Interviewer: How does a small helical protein grip a surface where greasy side chains and bare glycines lie among charged groups? That is the problem posed by this site on a NosL family protein from Sulfurimonas.

The target sequence is: MGKIFVALLVFSSLVFSHEINFDRNSTGMVRHLKVYKNPSWVSEIILADGKRVLFSSPKGMFEFYFHPAGWYSLFHLKSESDFKTIYVTDFKTLKAINAKGAFYVYGSDITSPGGDDLVPFNSYKDATEFSKKHHGSRVLGFKEVNYGLIKLLNGAI

The starting minibinder is: MSAGEKLLDQLEFYLDTVDRLIKMLRRRIRAGELSERQQREELQELKDIMEETRRDMIEDVEEYLAQ

Structure prediction before any mutation:
């Protein structure tokens, strides 16, 4: 129980989690909005070269994600292979979660700084509960979000 | 809901998204919101979305059939 037990507890506490780091001056790439004002919506792409790109919401992140060639002049992007990791904020816990494993509520009555948007959750259960409470139309996985849906969120209102 | 019905729901969702995009573009054209160049750009983008949607729908059906 003594030294060995304490050492094991300290060792187990070295499990790392990701934090999306930003300050008062940080802005989202697509919409150029200050991200600190709405931290529950923050998203991040870490590029293969280690650069970090911030977004004020998941919609902005997906707009960037679907058009890597449009960002060639700034980031030298050509395809999805240039993205190392993608993070969104779990709307329930406010912790960063891997975007590819998250669940997205489409069509709810909750809007982001960018308007109609996707609300990300760490689990299908949390997404479903939110969808029921906020009149969501559908719970999507990452692969079910396509560019057509993002364009609809931006322009169809 | 059965796995087959979930597949059909997903296919309908893809089609509904395209249908809503078409209706939105028609509304903008009728409202005079688009120049001829902008209308051409929007139609090109719609074509690209339709091609991607077709591929996604076929891939989903193929995944179901391969089980």
């Amino acid at each position: 129980m003594g030294k060995i037990f304490v050492a094991l507890l300290v060792f187990s506490s070295l499990v790392f989690s990701h934090e999306i780091n930003f300050d008062r001056n940080s802005t989202g790439m697509v919409r150029h909005l200050k991200v600190y004002k709405n931290p529950s919506w923050v998203s991040e792409i870490i590029l293969a070269d280690g650069k970090r790109v911030l977004f004020s919401s998941p919609k902005g992140m997906f707009e960037f994600y679907f058009h890597p060639a449009g960002w060639y002049s700034l980031f030298h992007l050509k395809s999805e292979s240039d993205f190392k990791t993608i993070y969104v904020t779990d709307f329930k816990t406010l912790k960063a979660i891997n975007a590819k494993g998250a669940f997205y509520v489409y069509g709810s009555d909750i809007t982001s700084p960018g308007g109609d948007d996707l609300v990300p959750f760490n689990s299908y259960k949390d997404a479903t509960e939110f969808s029921k409470k906020h009149h969501g139309s559908r719970v999507l996985g990452f692969k079910e979000v396509n560019y057509g849906l993002i364009k609809l969120l931006n322009g169809a209102i | 809901m059965s796995a087959g019905e979930k597949l059909l729901d997903q296919l309908e969702f893809y089609l509904d998204t395209v249908d809503r995009l078409i209706k939105m573009l028609r509304r903008r054209i009728r409202a005079g919101e688009l120049s001829e160049r902008q209308q051409r750009e929007e139609l090109q983008e719609l074509k690209d979305i339709m091609e991607e949607t077709r591929r996604d729908m076929i891939e989903d059906v193929e995944e179901y059939l391969a089980q």

Designer: All the structures and outcomes here are computed, and real binding may differ. The binder's first helix lays Phe13 against target Tyr106, Arg138, Leu140 and Leu149, while its Thr17, Arg20 and Leu21 cover the patch around target Gly148 and Leu152. From the second helix, Glu42 and Glu45 pair with target Lys151, and Ile49 rests against target Tyr147. This design is the current lead.

Interviewer: What do the binder replacements Gln10Ile, Leu21Tyr and Met24Gln do to the predicted strength of the complex?

Designer: They weaken it. Ile10 cannot make glutamine's hydrogen bond to target Arg138, Tyr21 loses leucine's contact with target Gly148, and binder Glu42 parts from target Lys151. Gln24 still meets target Gly155. New contacts, including a salt bridge from binder Asp9 to Arg138, apparently fail to compensate.

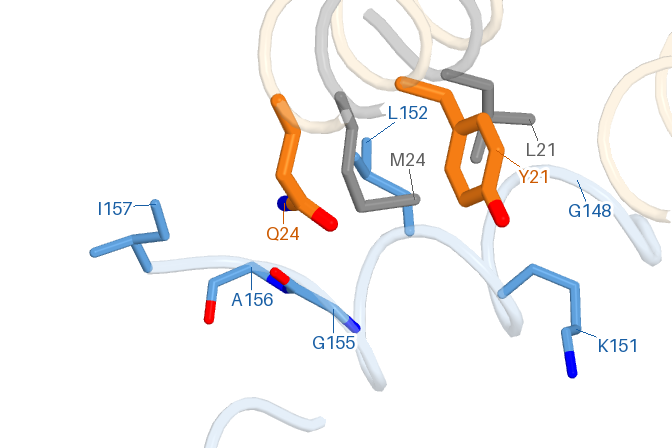
Met24Gln and Leu21Tyr near target Gly148, Lys151, Leu152 and Gly155, with old side chains gray, new ones orange and target residues blue. The close-ups each come from a single predicted structure, whose polar contacts are dashed; some don't hold up in repeat predictions, and the text doesn't count them.

Interviewer: Does the candidate with Thr17Ile and Asp56Glu enhance binding?

Designer: Yes, it enhances predicted binding and becomes the current lead. Ile17 keeps threonine's contact with target Gly148 and adds Leu149, a natural partner for a nonpolar side chain. Glu56, one carbon longer than aspartate, turns a glancing contact with target Asn146 into a hydrogen bond. Either could be responsible, and both carry forward.

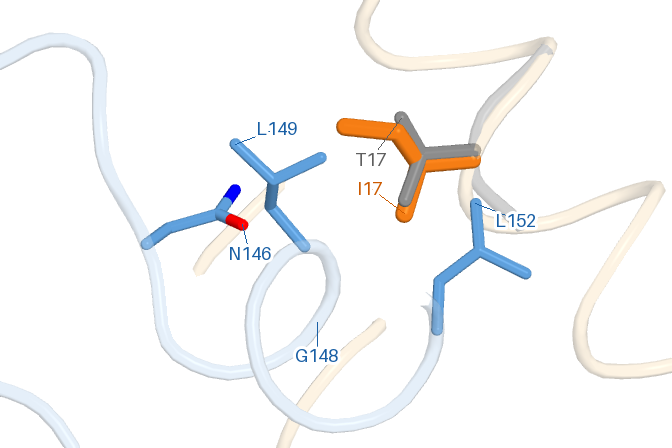
Thr17Ile beside target Asn146, Gly148, Leu149 and Leu152.

Interviewer: If we swap in Arg20Tyr, Leu21Asn and Thr53Arg, does the binder hold on any differently?

Designer: Yes, it is predicted to lose hold badly, with no reliable placement on the target. In the lead, Arg20 and Leu21 both lean on target Leu152, while Thr53 only grazes target Asn146. Polar asparagine probably suits that greasy patch poorly, though the blame may be shared.

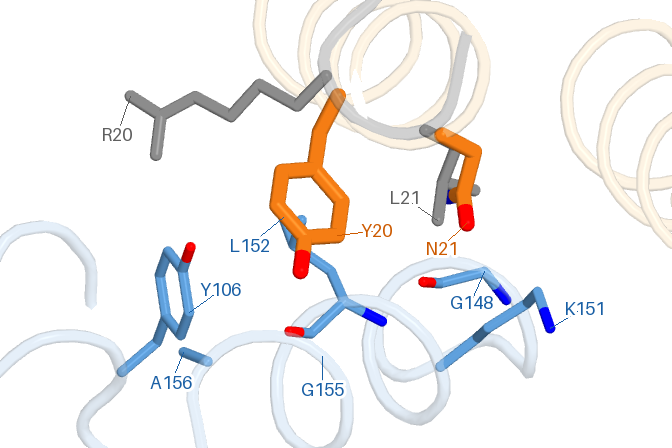
Leu21Asn and Arg20Tyr laid onto the lead's pose, near target Tyr106, Gly148, Lys151 and Leu152.

Interviewer: What do Gln10Phe, Met24Ile and Glu59Asp do to the complex?

Designer: Nothing notable in the prediction, so the lead stays. Phe10 adds target Arg138 to the existing contact with Glu144, but Ile24 only brushes the region around target Gly155, where methionine sits snugly. A small gain and loss may cancel. Position 59 has no lasting target contact either way.

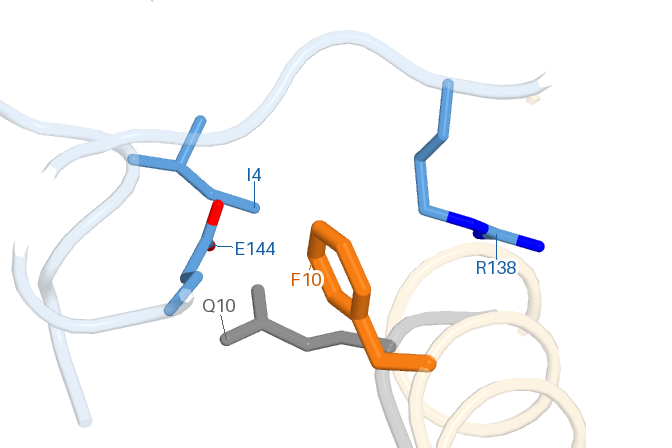
Gln10Phe with target Ile4, Arg138 and Glu144.

Interviewer: Is binding enhanced by Asp9Glu, Arg20Pro and Glu56Leu?

Designer: No, predicted binding falls sharply. Glu9 loses the backbone hydrogen bond linking Asp9 with target Arg138, and Leu56 cannot hydrogen-bond to target Asn146. Pro20 still touches target Leu152, but proline lacks the backbone NH that a helix needs, so it may unsettle the first helix.

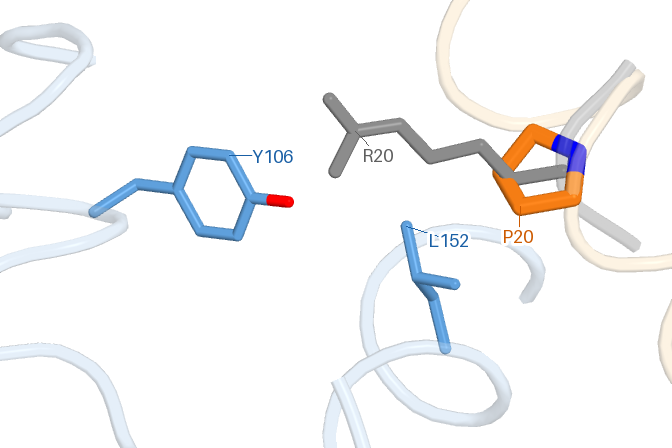
Arg20Pro beside target Tyr106 and Leu152.

Interviewer: With Arg20Lys and Leu21Ala, does the hold change?

Designer: Yes, the modelled hold is far weaker. Lys20 retains the positive charge and the contact with target Leu152. Ala21 touches target Ile157 but gives up Gly148, Lys151 and Leu152, and binder Met24 leaves target Gly155. Shrinking leucine to a methyl group is the likelier cause.

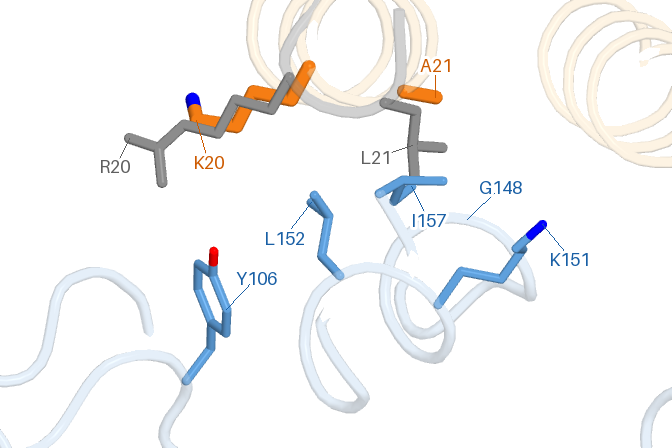
Leu21Ala and Arg20Lys among target Tyr106, Gly148, Lys151, Leu152 and Ile157.

Interviewer: How do Tyr14Gln and Glu56Gln affect the strength of the complex?

Designer: Its computed strength is about the same. Gln14 forms a hydrogen bond to target Asn146, which tyrosine merely skims, while Gln56 loses its own bond to that residue and just grazes target Lys143. One polar contact may be standing in for the other.

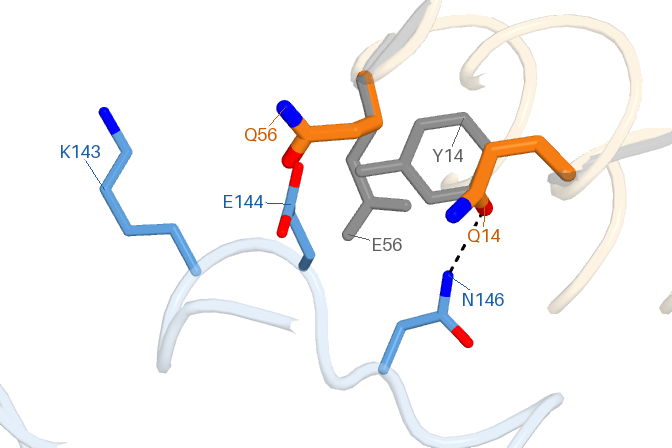
Tyr14Gln and Glu56Gln around target Lys143, Glu144 and Asn146.

Interviewer: Does combining Tyr14Asp, Leu21Tyr and Glu45Ile improve binding?

Designer: No, it greatly reduces predicted binding. Ile45 still touches target Lys151 but cannot form a salt bridge with it or a hydrogen bond with target Tyr147. Binder Glu42 loses its bridge too, leaving the lysine without either acidic partner. Tyr21 again misses target Gly148, and Asp14 bonds to target Asn146 as Glu56 lets go.

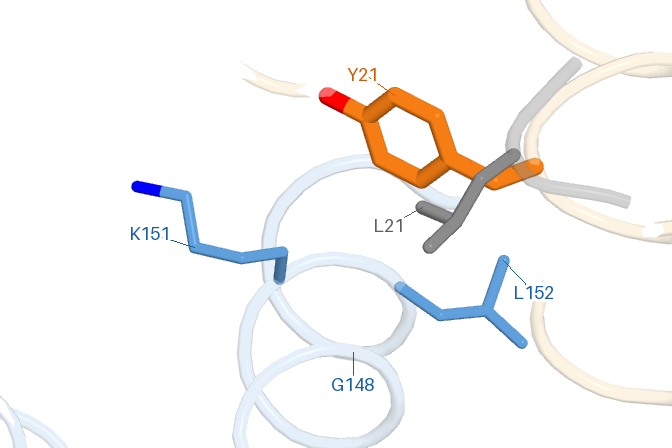
Leu21Tyr against target Gly148, Lys151 and Leu152.

Interviewer: If we introduce Ile17Arg and Glu56His, does the binder grip differently?

Designer: Yes, the predicted grip is much worse, and no trustworthy arrangement emerges. The replacements remove the isoleucine on target Gly148 and Leu149 and the glutamate bonded to target Asn146. A long, charged arginine plausibly fits badly in that close, nonpolar space.

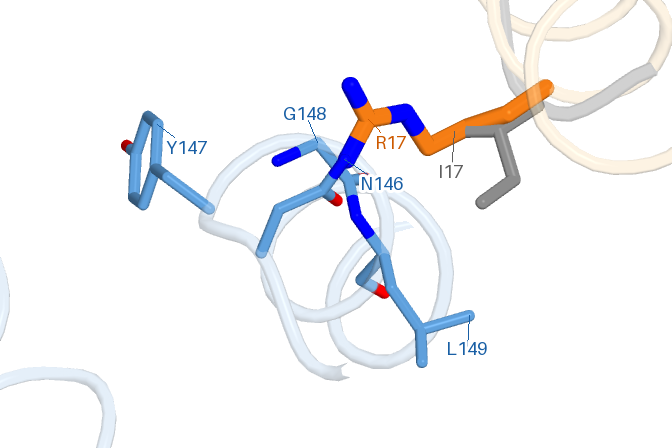
Ile17Arg laid onto the lead's pose, beside target Asn146, Tyr147, Gly148 and Leu149.

Interviewer: What do Tyr14Gln and Glu45Asp do to the complex?

Designer: They leave its predicted strength essentially unchanged. Gln14 again bonds to target Asn146. Asp45 is too short to lie along target Lys151, yet it keeps the salt bridge and the hydrogen bond to target Tyr147. That suggests the acidic group matters more than its reach.

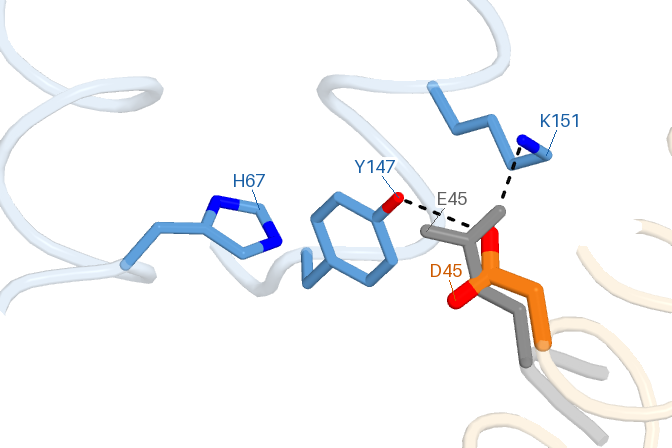
Glu45Asp with target His67, Tyr147 and Lys151.

Interviewer: Does the candidate carrying Ile17Leu and Ile49Val bind better?

Designer: No, it is expected to bind far worse. Leu17 keeps target Gly148 and Leu149 and adds Leu152, but the smaller Val49 loses target Tyr147. Binder Phe13 also slips off Leu149, and binder Glu45 no longer lies against Tyr147. The helices seem to need particular shapes here, beyond simple greasiness.

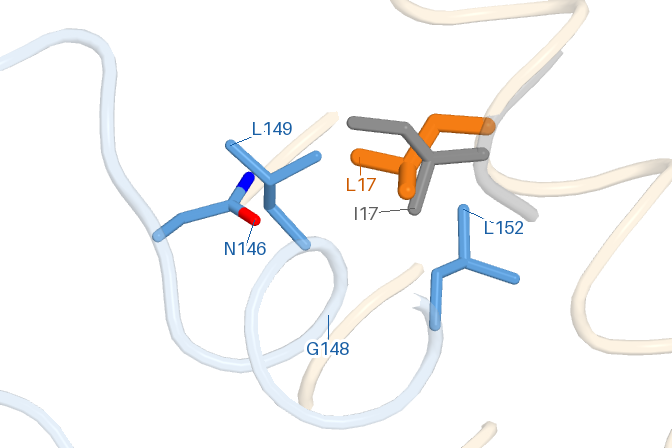
Ile17Leu near target Asn146, Gly148, Leu149 and Leu152.

Interviewer: Do Phe13Leu and Arg20His alter the binder's hold?

Designer: Yes, it loosens greatly in the prediction. Leu13 still meets target Tyr106, Arg138 and Leu140 but falls short of Leu149, so it may fill this hollow less well than the broad ring. His20 stays on target Leu152, though it is shorter than arginine and mostly uncharged.

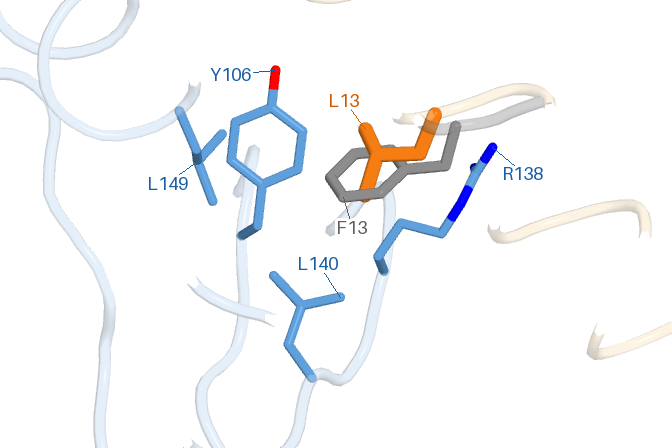
Phe13Leu among target Tyr106, Arg138, Leu140 and Leu149.

Interviewer: What happens to the complex with Gln10Ser and Arg20Phe?

Designer: It is predicted to weaken. The short Ser10 makes only faint contact with target Arg138 and Glu144, whereas glutamine lies against Glu144. Phe20 touches target Leu152 just as arginine does, so the contacts reveal no clear cost at that position.

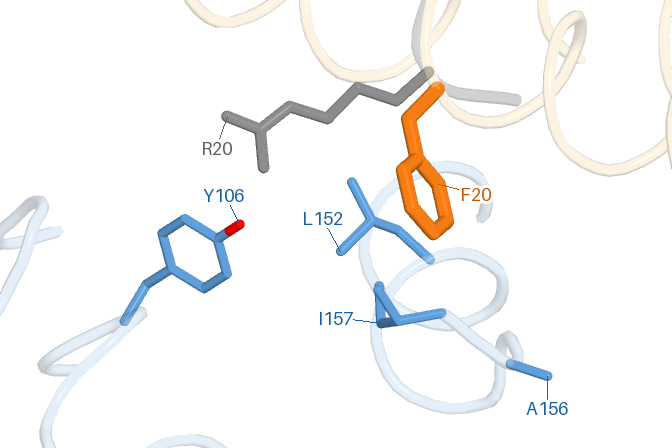
Arg20Phe beside target Tyr106, Leu152, Ala156 and Ile157.

Interviewer: Do Met24Tyr and Glu45Phe enhance binding?

Designer: No, computed binding drops steeply, and the binder finds no dependable position. Both replacements add bulky rings, one where methionine meets target Gly155 and one where glutamate engages target Tyr147 and Lys151. Phenylalanine can supply neither of glutamate's polar bonds, a plausible part of the loss.

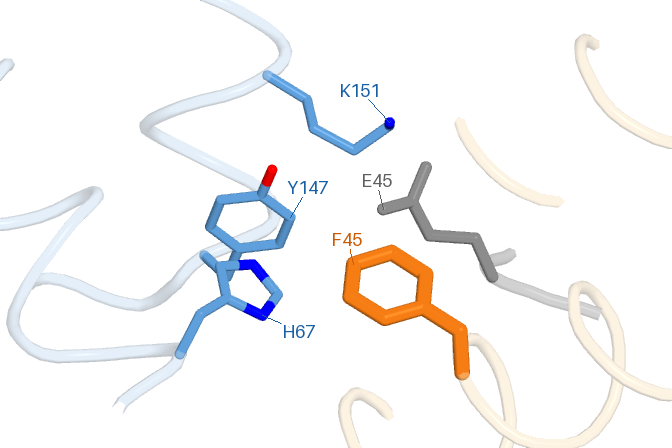
Glu45Phe near target His67, Tyr147 and Lys151.

Interviewer: If we swap in Phe13Arg, Glu45Lys and Ile49Leu, is the hold any different?

Designer: Yes, it is modelled as far poorer, too uncertain for contacts to be read. Judging from the lead, Arg13 would bring positive charge up to target Arg138, and Lys45 would do the same at target Lys151, so repulsion is likely. Leu49 also reshapes the side chain facing target Tyr147 and Gly148.

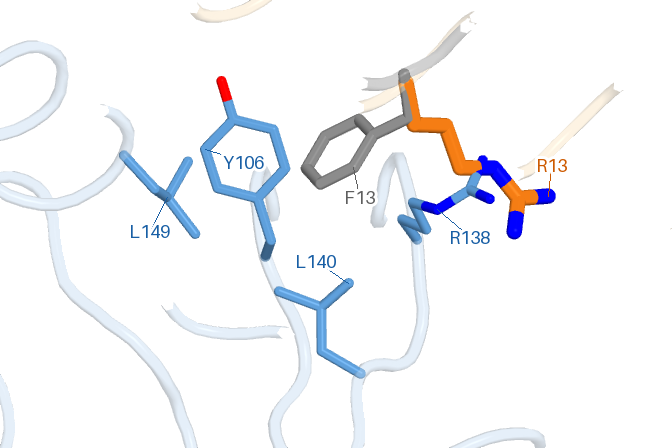
Phe13Arg laid onto the lead's pose, among target Tyr106, Arg138, Leu140 and Leu149.

Interviewer: What do Gln10Arg, Phe13Val and Glu56Gly do to the strength of the complex?

Designer: They lower its predicted strength. Val13 keeps target Arg138 and Leu140 but loses Tyr106 and Leu149, and Gly56 has no side chain to offer target Asn146. Arg10 remains against target Glu144. A new salt bridge from binder Asp16 to Arg138 may soften the loss.

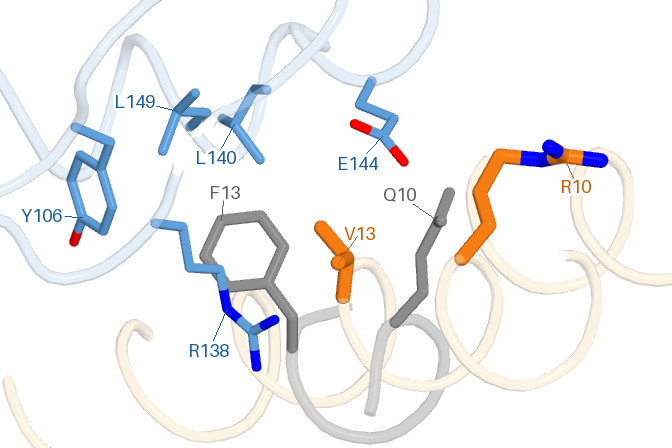
Phe13Val and Gln10Arg with target Tyr106, Arg138, Leu140, Glu144 and Leu149.

Interviewer: Does the candidate with Gln10Phe, Met24Ile and Asp60Tyr enhance binding?

Designer: Yes, it enhances predicted binding and takes over as the current lead. Phe10 stays on target Glu144, and Ile24 trades target Gly155 for the nonpolar Ile157. Tyr60 hydrogen-bonds to the backbone of target Lys143, where aspartate makes no stable contact, and binder Tyr14 gains a bond to the backbone of Glu144. Since Gln10Phe and Met24Ile give no benefit alongside Glu59Asp, Tyr60 is the likeliest contributor, although it never appears alone.

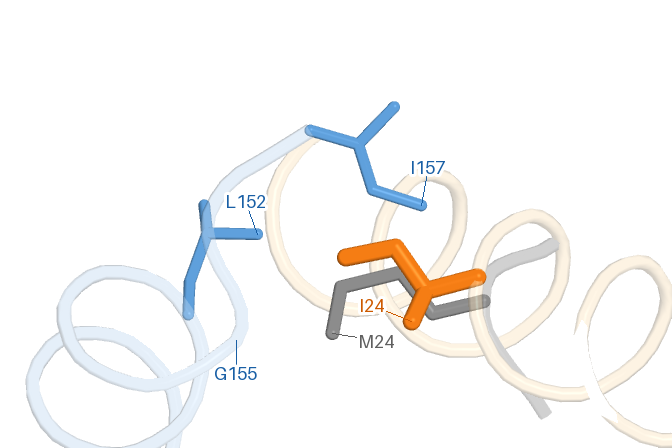
Met24Ile near target Leu152, Gly155 and Ile157.

Interviewer: Which design comes out best overall?

Designer: That one, carrying Gln10Phe, Thr17Ile, Met24Ile, Asp56Glu and Asp60Tyr. It is predicted to bind far better than the start, with a confidently modelled interface.

Its sequence is: MSAGEKLLDFLEFYLDIVDRLIKILRRRIRAGELSERQQREELQELKDIMEETRREMIEYVEEYLAQ

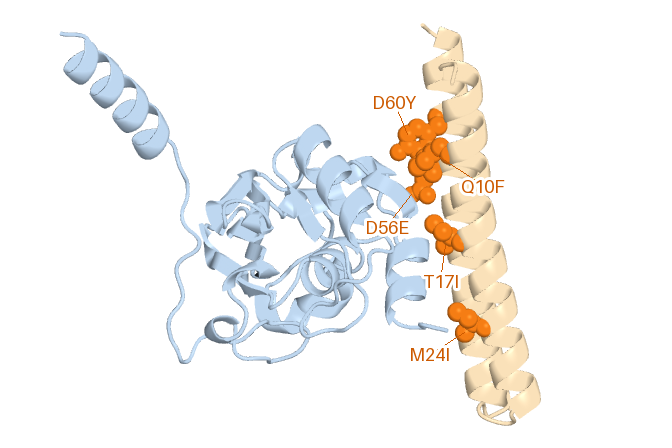
The whole final complex, with the target pale blue, the binder pale orange and side chains that differ from the start as orange spheres.

Interviewer: So what does this target want from a binder?

Designer: The predictions favor a closely fitted nonpolar core: an aromatic ring at binder position 13 reaching from target Tyr106 to Leu149, with Ile17, Leu21 and Ile49 around target Gly148. They also favor keeping Arg20, which in the final design lies on target Leu152 and hydrogen-bonds to Tyr106. These preferences are inferences, since replacements always come in groups.

Around that core, they favor acidic side chains at binder positions 42 and 45 for target Lys151, and Asp9 for target Arg138. A hydrogen-bonding partner for target Asn146, from position 56 or 14, appears useful, as does a tyrosine at 60 reaching the target backbone. Positions 10, 14 and 24 tolerate some variety. The things to avoid are smaller or charged side chains in the core, loss of the acid at 45, positive charge facing Arg138 or Lys151, and proline within the first helix.